# Substitutions in a minibinder against a TACK group DNA polymerase subunit beta

The starting design is a helical minibinder of 77 residues, modelled against DNA polymerase subunit beta from the TACK group (the target sequence may be a single domain). Its third helix lies along a target helix and the loop that follows, with its first and fourth helices contributing from the side. All structures and outcomes here are computed, and none rests on a binding measurement.

Target: MLKEWRAWVSRIARVVGELVPSPEVYVIGSVVRGDYVGGNDVDILIVSKHVPEDLRGRGVVKALIEERANLPYYHPFEIHVLRPEEVEYYIRRAGSAVIRVK

Starting design: MRQKIIEALEEAGNKDISAETGAAILEDFLKEYGKEMTKSDFNFARRLIDHFLADSSTKAEKSHFRNLLRILDKAEN

Co-folded model of the target and the binder:
């Protein structure tokens, strides 16, 4: 699953487009550099001004994405549902290890 | 069913009520609707509680959501 992350991310991005208005989708972290060693998660950033401000509402969005993308219950994708003002923290920590998918 | 699950778990996890009341809310929901819930419905509920648990900031909140997971697992079996 981790070695095929690009195919899974493409599916997730399509599902996000169906569930979230005007989304941007990024992948960050070691997988972008080709590092699949260890129990590394694939961090996916889903950014939209239309996502809920509260953590409970964001949890609902995450669960809907996981189900509609047919992810197994245990999967390596860490899905971050973010508002635009929150994204800089993640991008700054990722450095050059960022891909925009959508 | 999914909207019913979302509403029940948001209410059961409401920080303005006691953990005991939240547990009772989930137990009552499962008593009424658990027979109609598919494996997929239980998996969705479990994903949602997991996300609520991960976003919890206090030990008491985390304990509450872990208890909700136990209630959910018992009802599925």
């Amino acid at each position: 699953m981790l070695k095929e992350w690009r195919a899974w991310v493409s599916r997730i991005a399509r599902v996000v487009g169906e569930l979230v208005p005007s989304p941007e989708v990024y992948v960050i972290g070691s997988v972008v550099r080709g590092d699949y060693v260890g129990g590394n998660d694939v961090d996916i950033l889903i950014v939209s001004k239309h996502v809920p401000e509260d953590l409970r509402g964001r949890g609902v969005v995450k669960a809907l994405i996981e189900e509609r993308a047919n992810l197994p219950y245990y999967h390596p994708f860490e899905i971050h549902v973010l508002r635009p003002e929150e994204v800089e923290y993640y991008i700054r920590r990722a450095g050059s290890a960022v891909i925009r998918v959508k | 069913m999914r909207q019913k699950i979302i509403e029940a778990l948001e209410e059961a996890g409401n920080k303005d009520i006691s953990a005991e009341t939240g547990a009772a809310i989930l137990e009552d929901f499962l008593k009424e609707y658990g027979k109609e819930m598919t494996k997929s419905d239980f998996n969705f509920a479990r994903r949602l509680i997991d996300h609520f648990l991960a976003d919890s900031s206090t030990k008491a909140e985390k304990s509450h959501f872990r208890n909700l997971l136990r209630i959910l697992d018992k009802a599925e079996n």

Binder Ile6, Phe44 and Leu48 cover a nonpolar patch formed by target Gly59, Val60, Ala63 and Leu64. Binder Arg47 and His51 engage target Glu66, while binder Arg2 and Ser40 meet target Glu67. The site is bounded by target Leu55 and Arg56 at one end and Tyr73 at the other. Each design below is made from, and compared with, the best so far, called the incumbent.

1. I6K greatly reduces predicted binding. In the starting design, Ile6 of the binder's first helix rests against target Val60; with lysine there, the complex cannot be modelled with confidence. A charged side chain is probably a poor partner for this nonpolar surface.

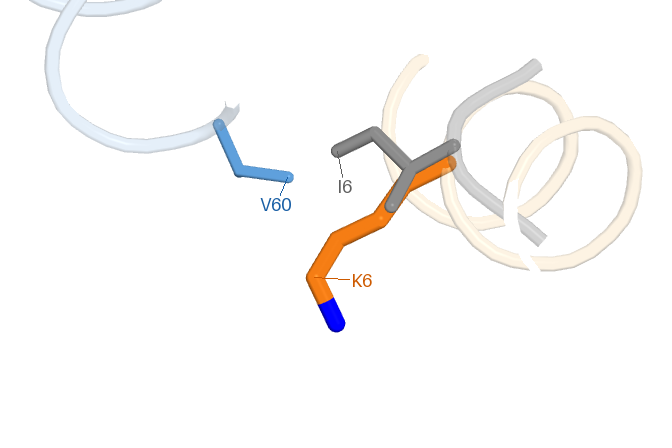
The I6K substitution beside target Val60, with the old side chain in gray, the new one in orange and the target residue in blue. In every panel, a dashed line is a polar contact in that particular model; some don't hold up in repeat predictions, and the text doesn't count them.

2. With L48F, predicted binding is sharply reduced. Binder Leu48, on the third helix, lies against target Gly59 and Val60, and the phenylalanine variant has no reliable placement. Both side chains are hydrophobic, which suggests that the ring is too bulky for the space.

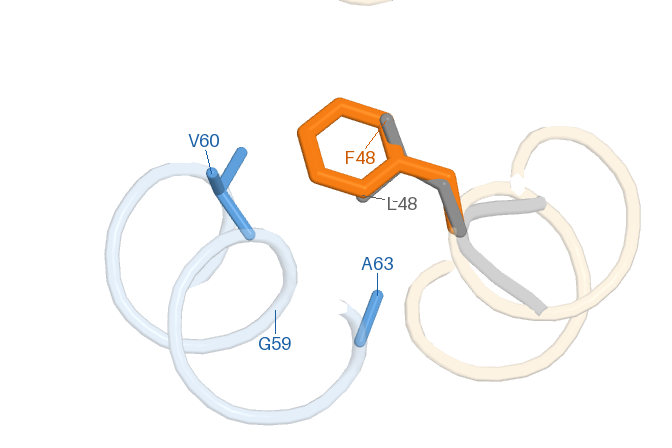
L48F laid onto the earlier design's pose, with target Gly59, Val60 and Ala63.

3. F44Y reduces predicted binding. Phe44, on the binder's third helix, covers target Ala63 and Leu64, whereas the tyrosine's contacts are uncertain. The only chemical difference is a hydroxyl, which may be costly to bury against nonpolar residues.

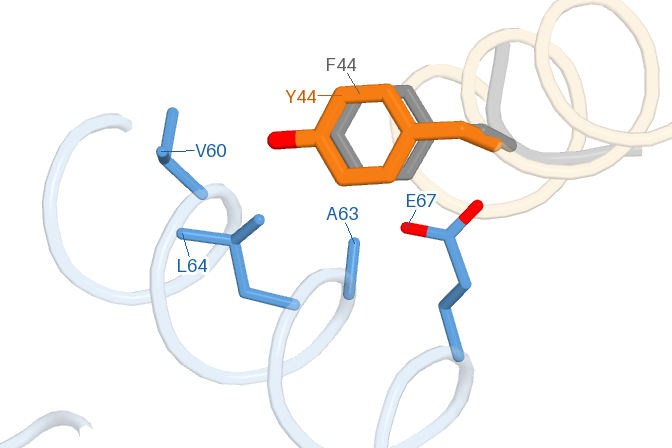
F44Y with target Val60, Ala63, Leu64 and Glu67.

4. Predicted binding is reduced by R46W. Binder Arg46, also on the third helix, leans on Tyr73 in the target loop. The variant gives no dependable model of the complex, so it is only a conjecture that a rigid indole suits this spot less well than a flexible, charged chain.

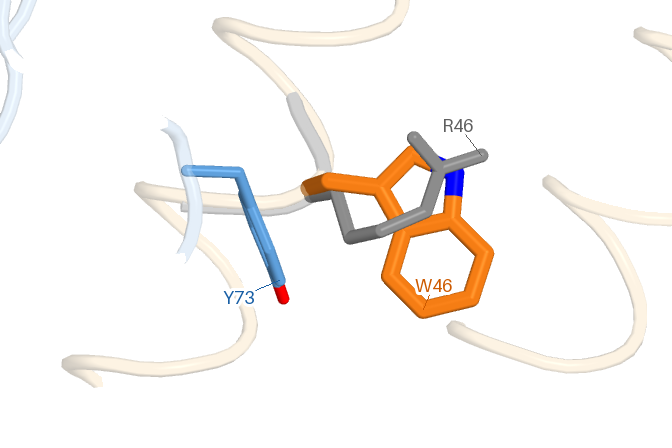
R46W beside target Tyr73.

5. F44S leaves predicted binding greatly reduced. Serine removes the ring that covers target Ala63 and Leu64, and the binder's position becomes uncertain. The loss is larger than with tyrosine, consistent with a need for a large hydrophobic surface here.

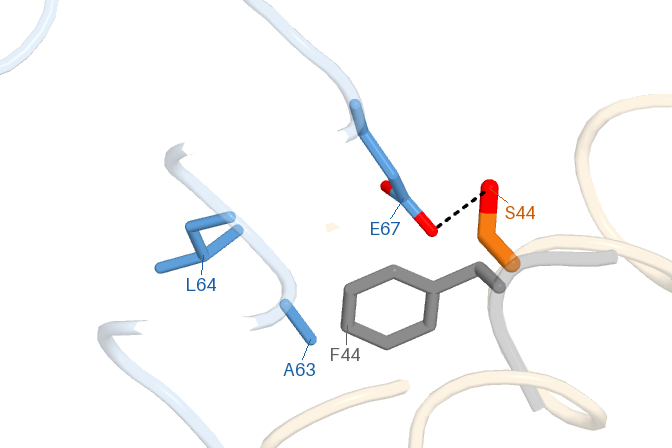
F44S with target Ala63, Leu64 and Glu67.

6. L48I improves predicted binding. Where leucine lies against target Gly59 and Val60, isoleucine only grazes Val60 and Ala63. Contacts appear elsewhere, however: binder Glu10 meets target Val60, binder Phe44 reaches target Glu67, and binder Arg47 touches target Ala63. The β-branched side chain may let its neighbours settle closer to the target. This design becomes the incumbent, and L48I is carried forward.

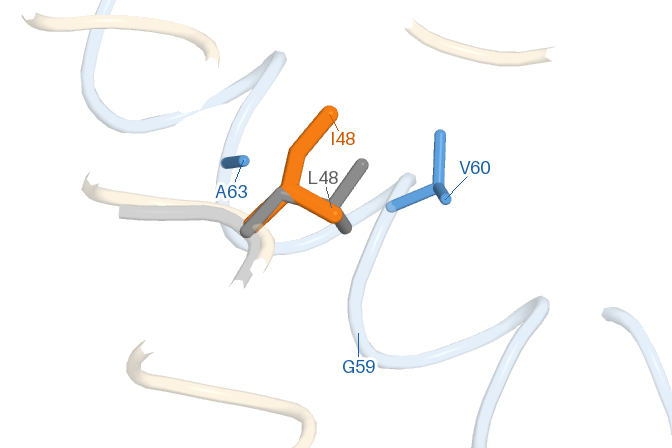
L48I with target Gly59, Val60 and Ala63.

7. With D55Y, predicted binding is reduced. Asp55, at the end of the binder's third helix, touches target Leu55. Tyrosine keeps that contact, extends to target Arg58 and Lys62, and hydrogen-bonds to the lysine. Elsewhere, binder Arg2 settles against target Glu67, while binder Glu10 leaves target Val60. The added contacts do not explain the result, although removing a negative charge near basic target residues may contribute.

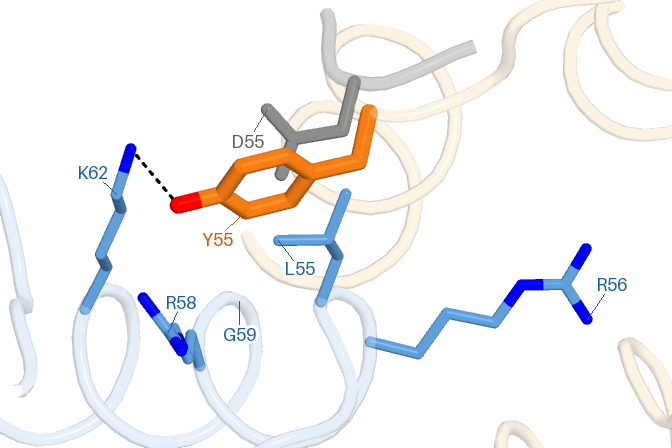
D55Y with target Leu55, Arg56, Arg58, Gly59 and Lys62.

8. H51E strongly reduces predicted binding. His51, on the binder's third helix, nestles among target Gly59, Lys62, Ala63 and Glu66 and hydrogen-bonds to Glu66. Glutamate retains contact with Gly59 and Lys62 and forms a salt bridge to the lysine, but it places its negative charge close to Glu66. Binder Glu10 also loses target Val60, and binder Glu61 loses its salt bridge to target Arg56. Repulsion and the lost interactions probably outweigh the new ion pair.

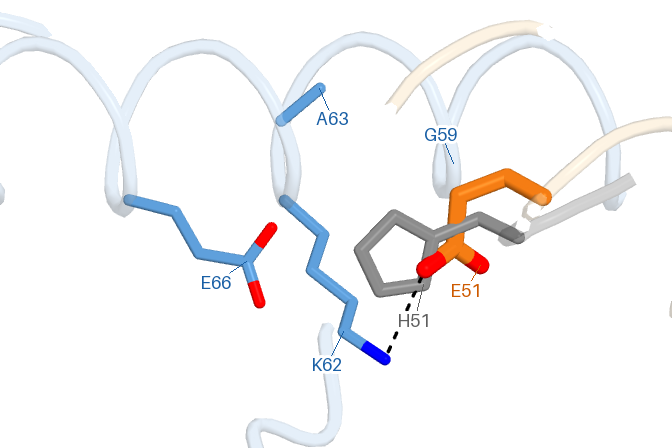
H51E among target Gly59, Lys62, Ala63 and Glu66.

9. Predicted binding is greatly reduced by R47P. From the third helix, binder Arg47 lies along target Ala63, Glu66 and Tyr73, forms a salt bridge with Glu66, and hydrogen-bonds to the backbone of target Leu71. The variant cannot be placed reliably. Proline can supply neither polar interaction and probably distorts the helix as well.

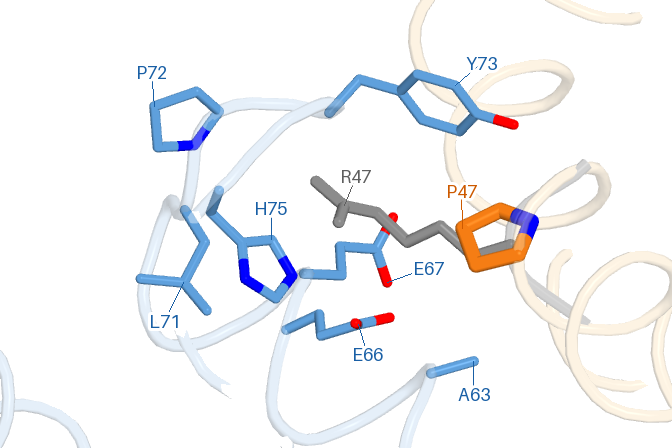
R47P laid onto the earlier design's pose, with target residues including Ala63, Glu66, Leu71 and Tyr73.

10. I6Y sharply reduces predicted binding. It replaces the isoleucine resting on target Val60, and no trustworthy arrangement of the complex emerges. Tyrosine and lysine are both longer than isoleucine and polar at the tip, so the position appears to prefer a compact aliphatic side chain.

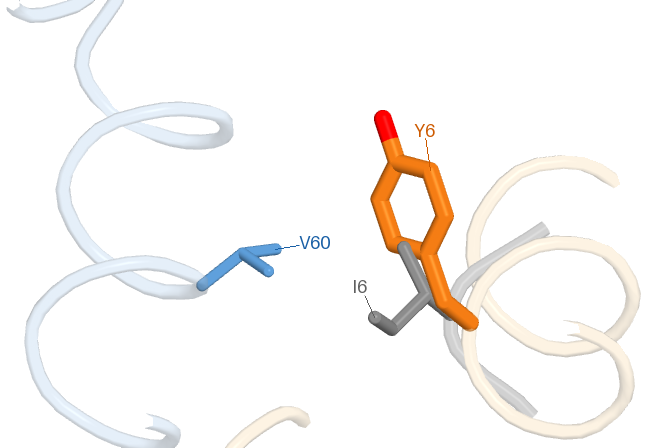
I6Y beside target Val60.

11. With S56Y, predicted binding is greatly reduced. Binder Ser56 sits in the loop after the third helix and has no consistent contact with the target, and the variant's placement is uncertain. The contacts offer no explanation; the loop may need a small residue to keep its shape.

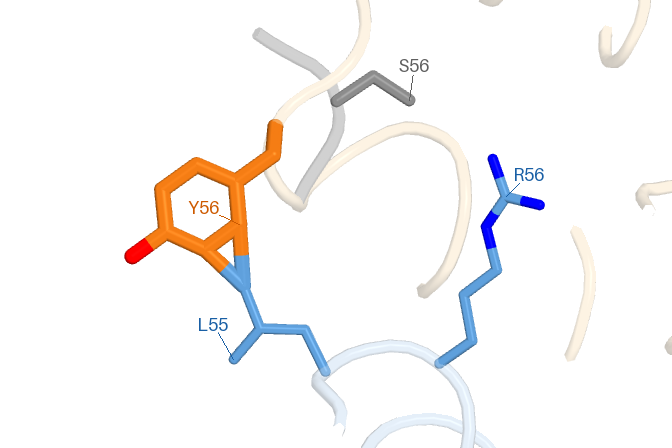
S56Y in the binder, with target Leu55 and Arg56.

12. Predicted binding is improved by N43L. Asn43, on the binder's third helix, makes no lasting contact with the target, whereas leucine rests against target Tyr73. That ring also gains close contact with binder Asp50 and loses it with binder Arg47. A nonpolar partner for the aromatic ring plausibly accounts for the gain. The new incumbent carries N43L and L48I.

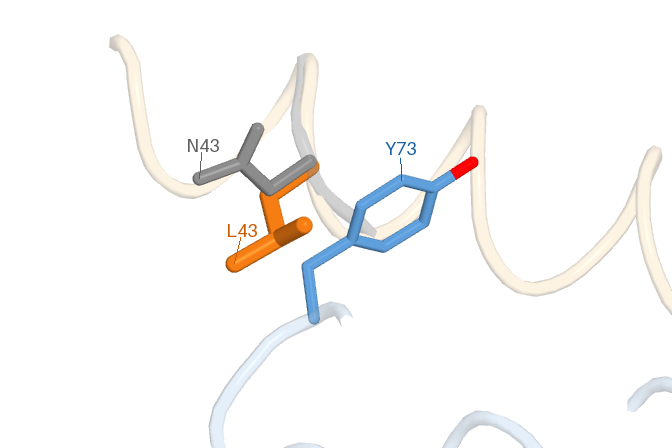
N43L beside target Tyr73.

13. I48L, which restores the starting residue, reduces predicted binding. In the incumbent, binder Ile48 contacts target Val60. Leucine touches target Gly59 as well, but binder His51 loses Gly59 and binder Phe52 loses Val60. As in design 6, isoleucine seems to help through the fit it allows its neighbours, and it is retained.

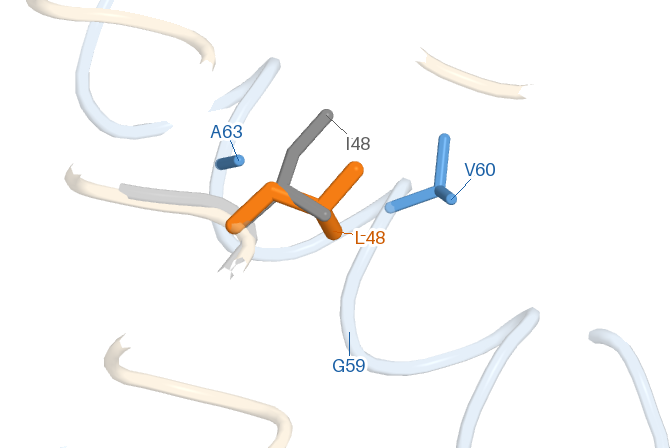
I48L with target Gly59, Val60 and Ala63.

14. R47M leaves predicted binding strongly reduced. The incumbent's Arg47 contacts target Ala63, pairs with target Glu66 and hydrogen-bonds to the backbone of target Leu71; the methionine variant has no well-defined position on the target. Methionine is long and suits a helix, so the loss points to the missing charge and hydrogen-bond donors.

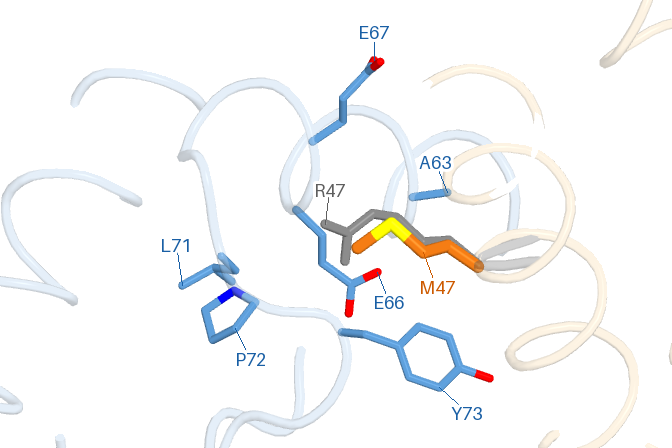
R47M with target Ala63, Glu66, Glu67, Leu71, Pro72 and Tyr73.

15. H51D greatly reduces predicted binding. It removes the ring that fits among target Gly59, Lys62, Ala63 and Glu66, and the resulting model is too uncertain to assign contacts. Both acidic replacements fare poorly here, probably because they exchange a hydrogen bond to Glu66 for a repelling charge.

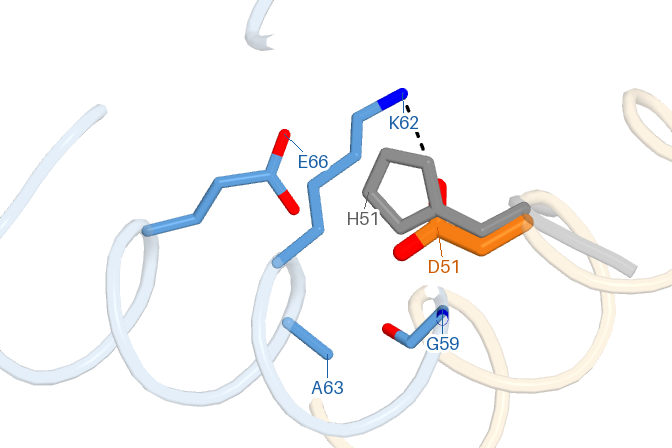
H51D among target Gly59, Lys62, Ala63 and Glu66.

16. With E10L, predicted binding is improved. Glu10, on the binder's first helix, only brushes target Arg56, Gly57 and Val60 in the incumbent, while leucine sits against Arg56 and Val60. It probably extends the hydrophobic cover over the valine and uses the aliphatic stem of the arginine. E10L joins N43L and L48I in the incumbent.

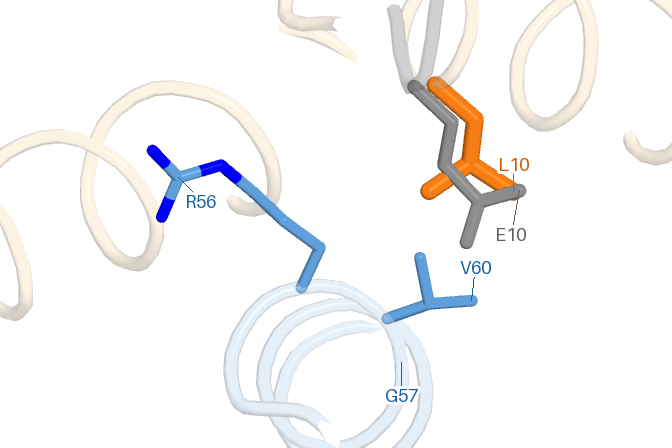
E10L with target Arg56, Gly57 and Val60.

17. Predicted binding is sharply reduced by F44D. Binder Phe44 spans target Ala63, Leu64 and Glu67, and the aspartate variant cannot be positioned with confidence. Like serine, aspartate gives up the hydrophobic ring, and its charge may additionally be repelled by Glu67.

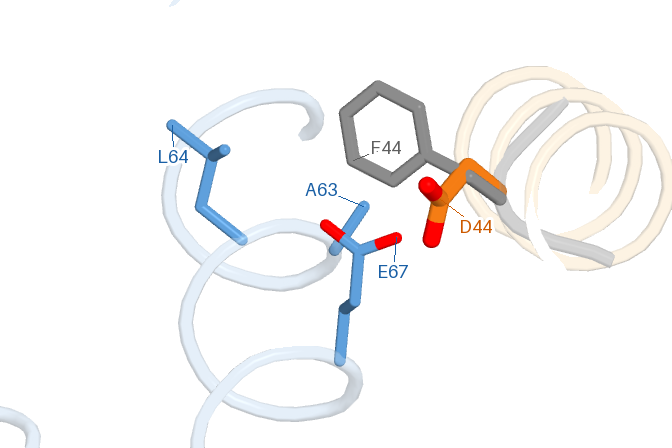
F44D laid onto the earlier design's pose, with target Ala63, Leu64 and Glu67.

18. R46W, now made in the current incumbent, again reduces predicted binding. Binder Arg46 has only marginal contact with target Tyr73 at this stage. Tryptophan lies against that tyrosine and hydrogen-bonds to it, and binder Ile48 gains contact with target Val60. These gains leave the outcome unexplained, although arginine's charge or flexibility may matter in both backgrounds.

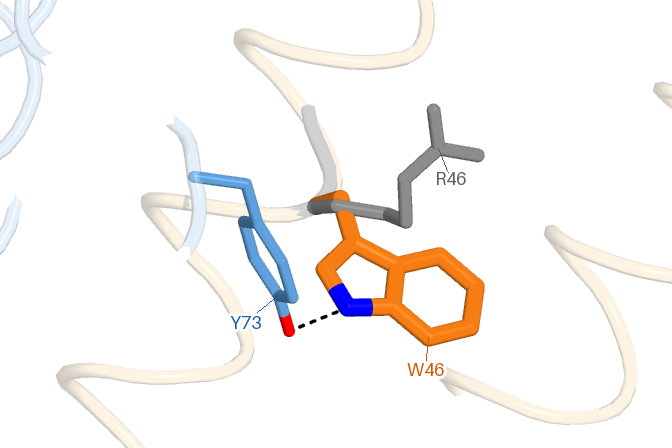
R46W with target Tyr73.

19. R47A greatly reduces predicted binding. Alanine cannot reproduce arginine's salt bridge to target Glu66 or its hydrogen bond to the backbone of target Leu71, and no reliable complex results. Since alanine and methionine both favor helices, the likely cause they share with proline is the loss of the guanidinium group.

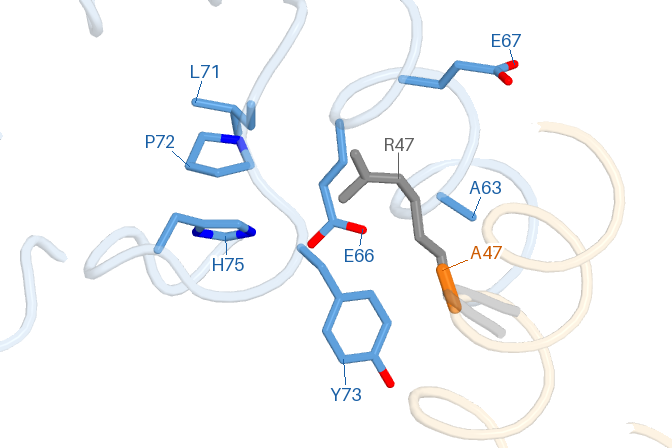
R47A with target residues including Ala63, Glu66, Leu71 and Tyr73.

The best design overall is design 16, which carries E10L, N43L and L48I. Its predicted binding is greatly improved over the start, and its interface is modelled with confidence.

Final design: MRQKIIEALLEAGNKDISAETGAAILEDFLKEYGKEMTKSDFLFARRIIDHFLADSSTKAEKSHFRNLLRILDKAEN

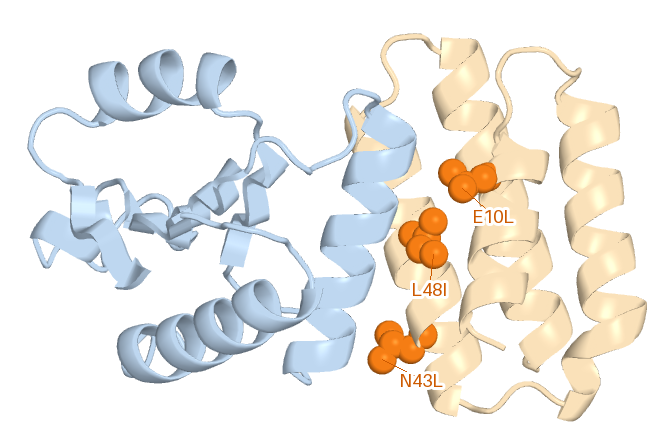
The whole final complex, with the target in pale blue, the binder in pale orange and the side chains changed by E10L, N43L and L48I as orange spheres.

Against this target, the predictions favor a binder that covers the nonpolar patch around target Val60, Ala63 and Leu64 with closely fitted hydrophobic side chains. On the binder, that means phenylalanine at position 44, isoleucine at 6 and leucine at 10. Shape appears to matter at binder position 48, where isoleucine is preferred to leucine and phenylalanine is strongly disfavored. Leucine at binder position 43 adds a nonpolar partner for target Tyr73. Beside these contacts, the predictions favor specific polar partners for target Glu66: binder Arg47, which also reaches the backbone of the target loop, and binder His51.

The changes to avoid in the binder, according to the same predictions, are polar or charged groups at positions 6 and 44, acidic residues at 51, and loss of the arginine at 47. Large aromatic residues at the peripheral positions 46, 55 and 56 are also disfavored, even where they add contacts in the model.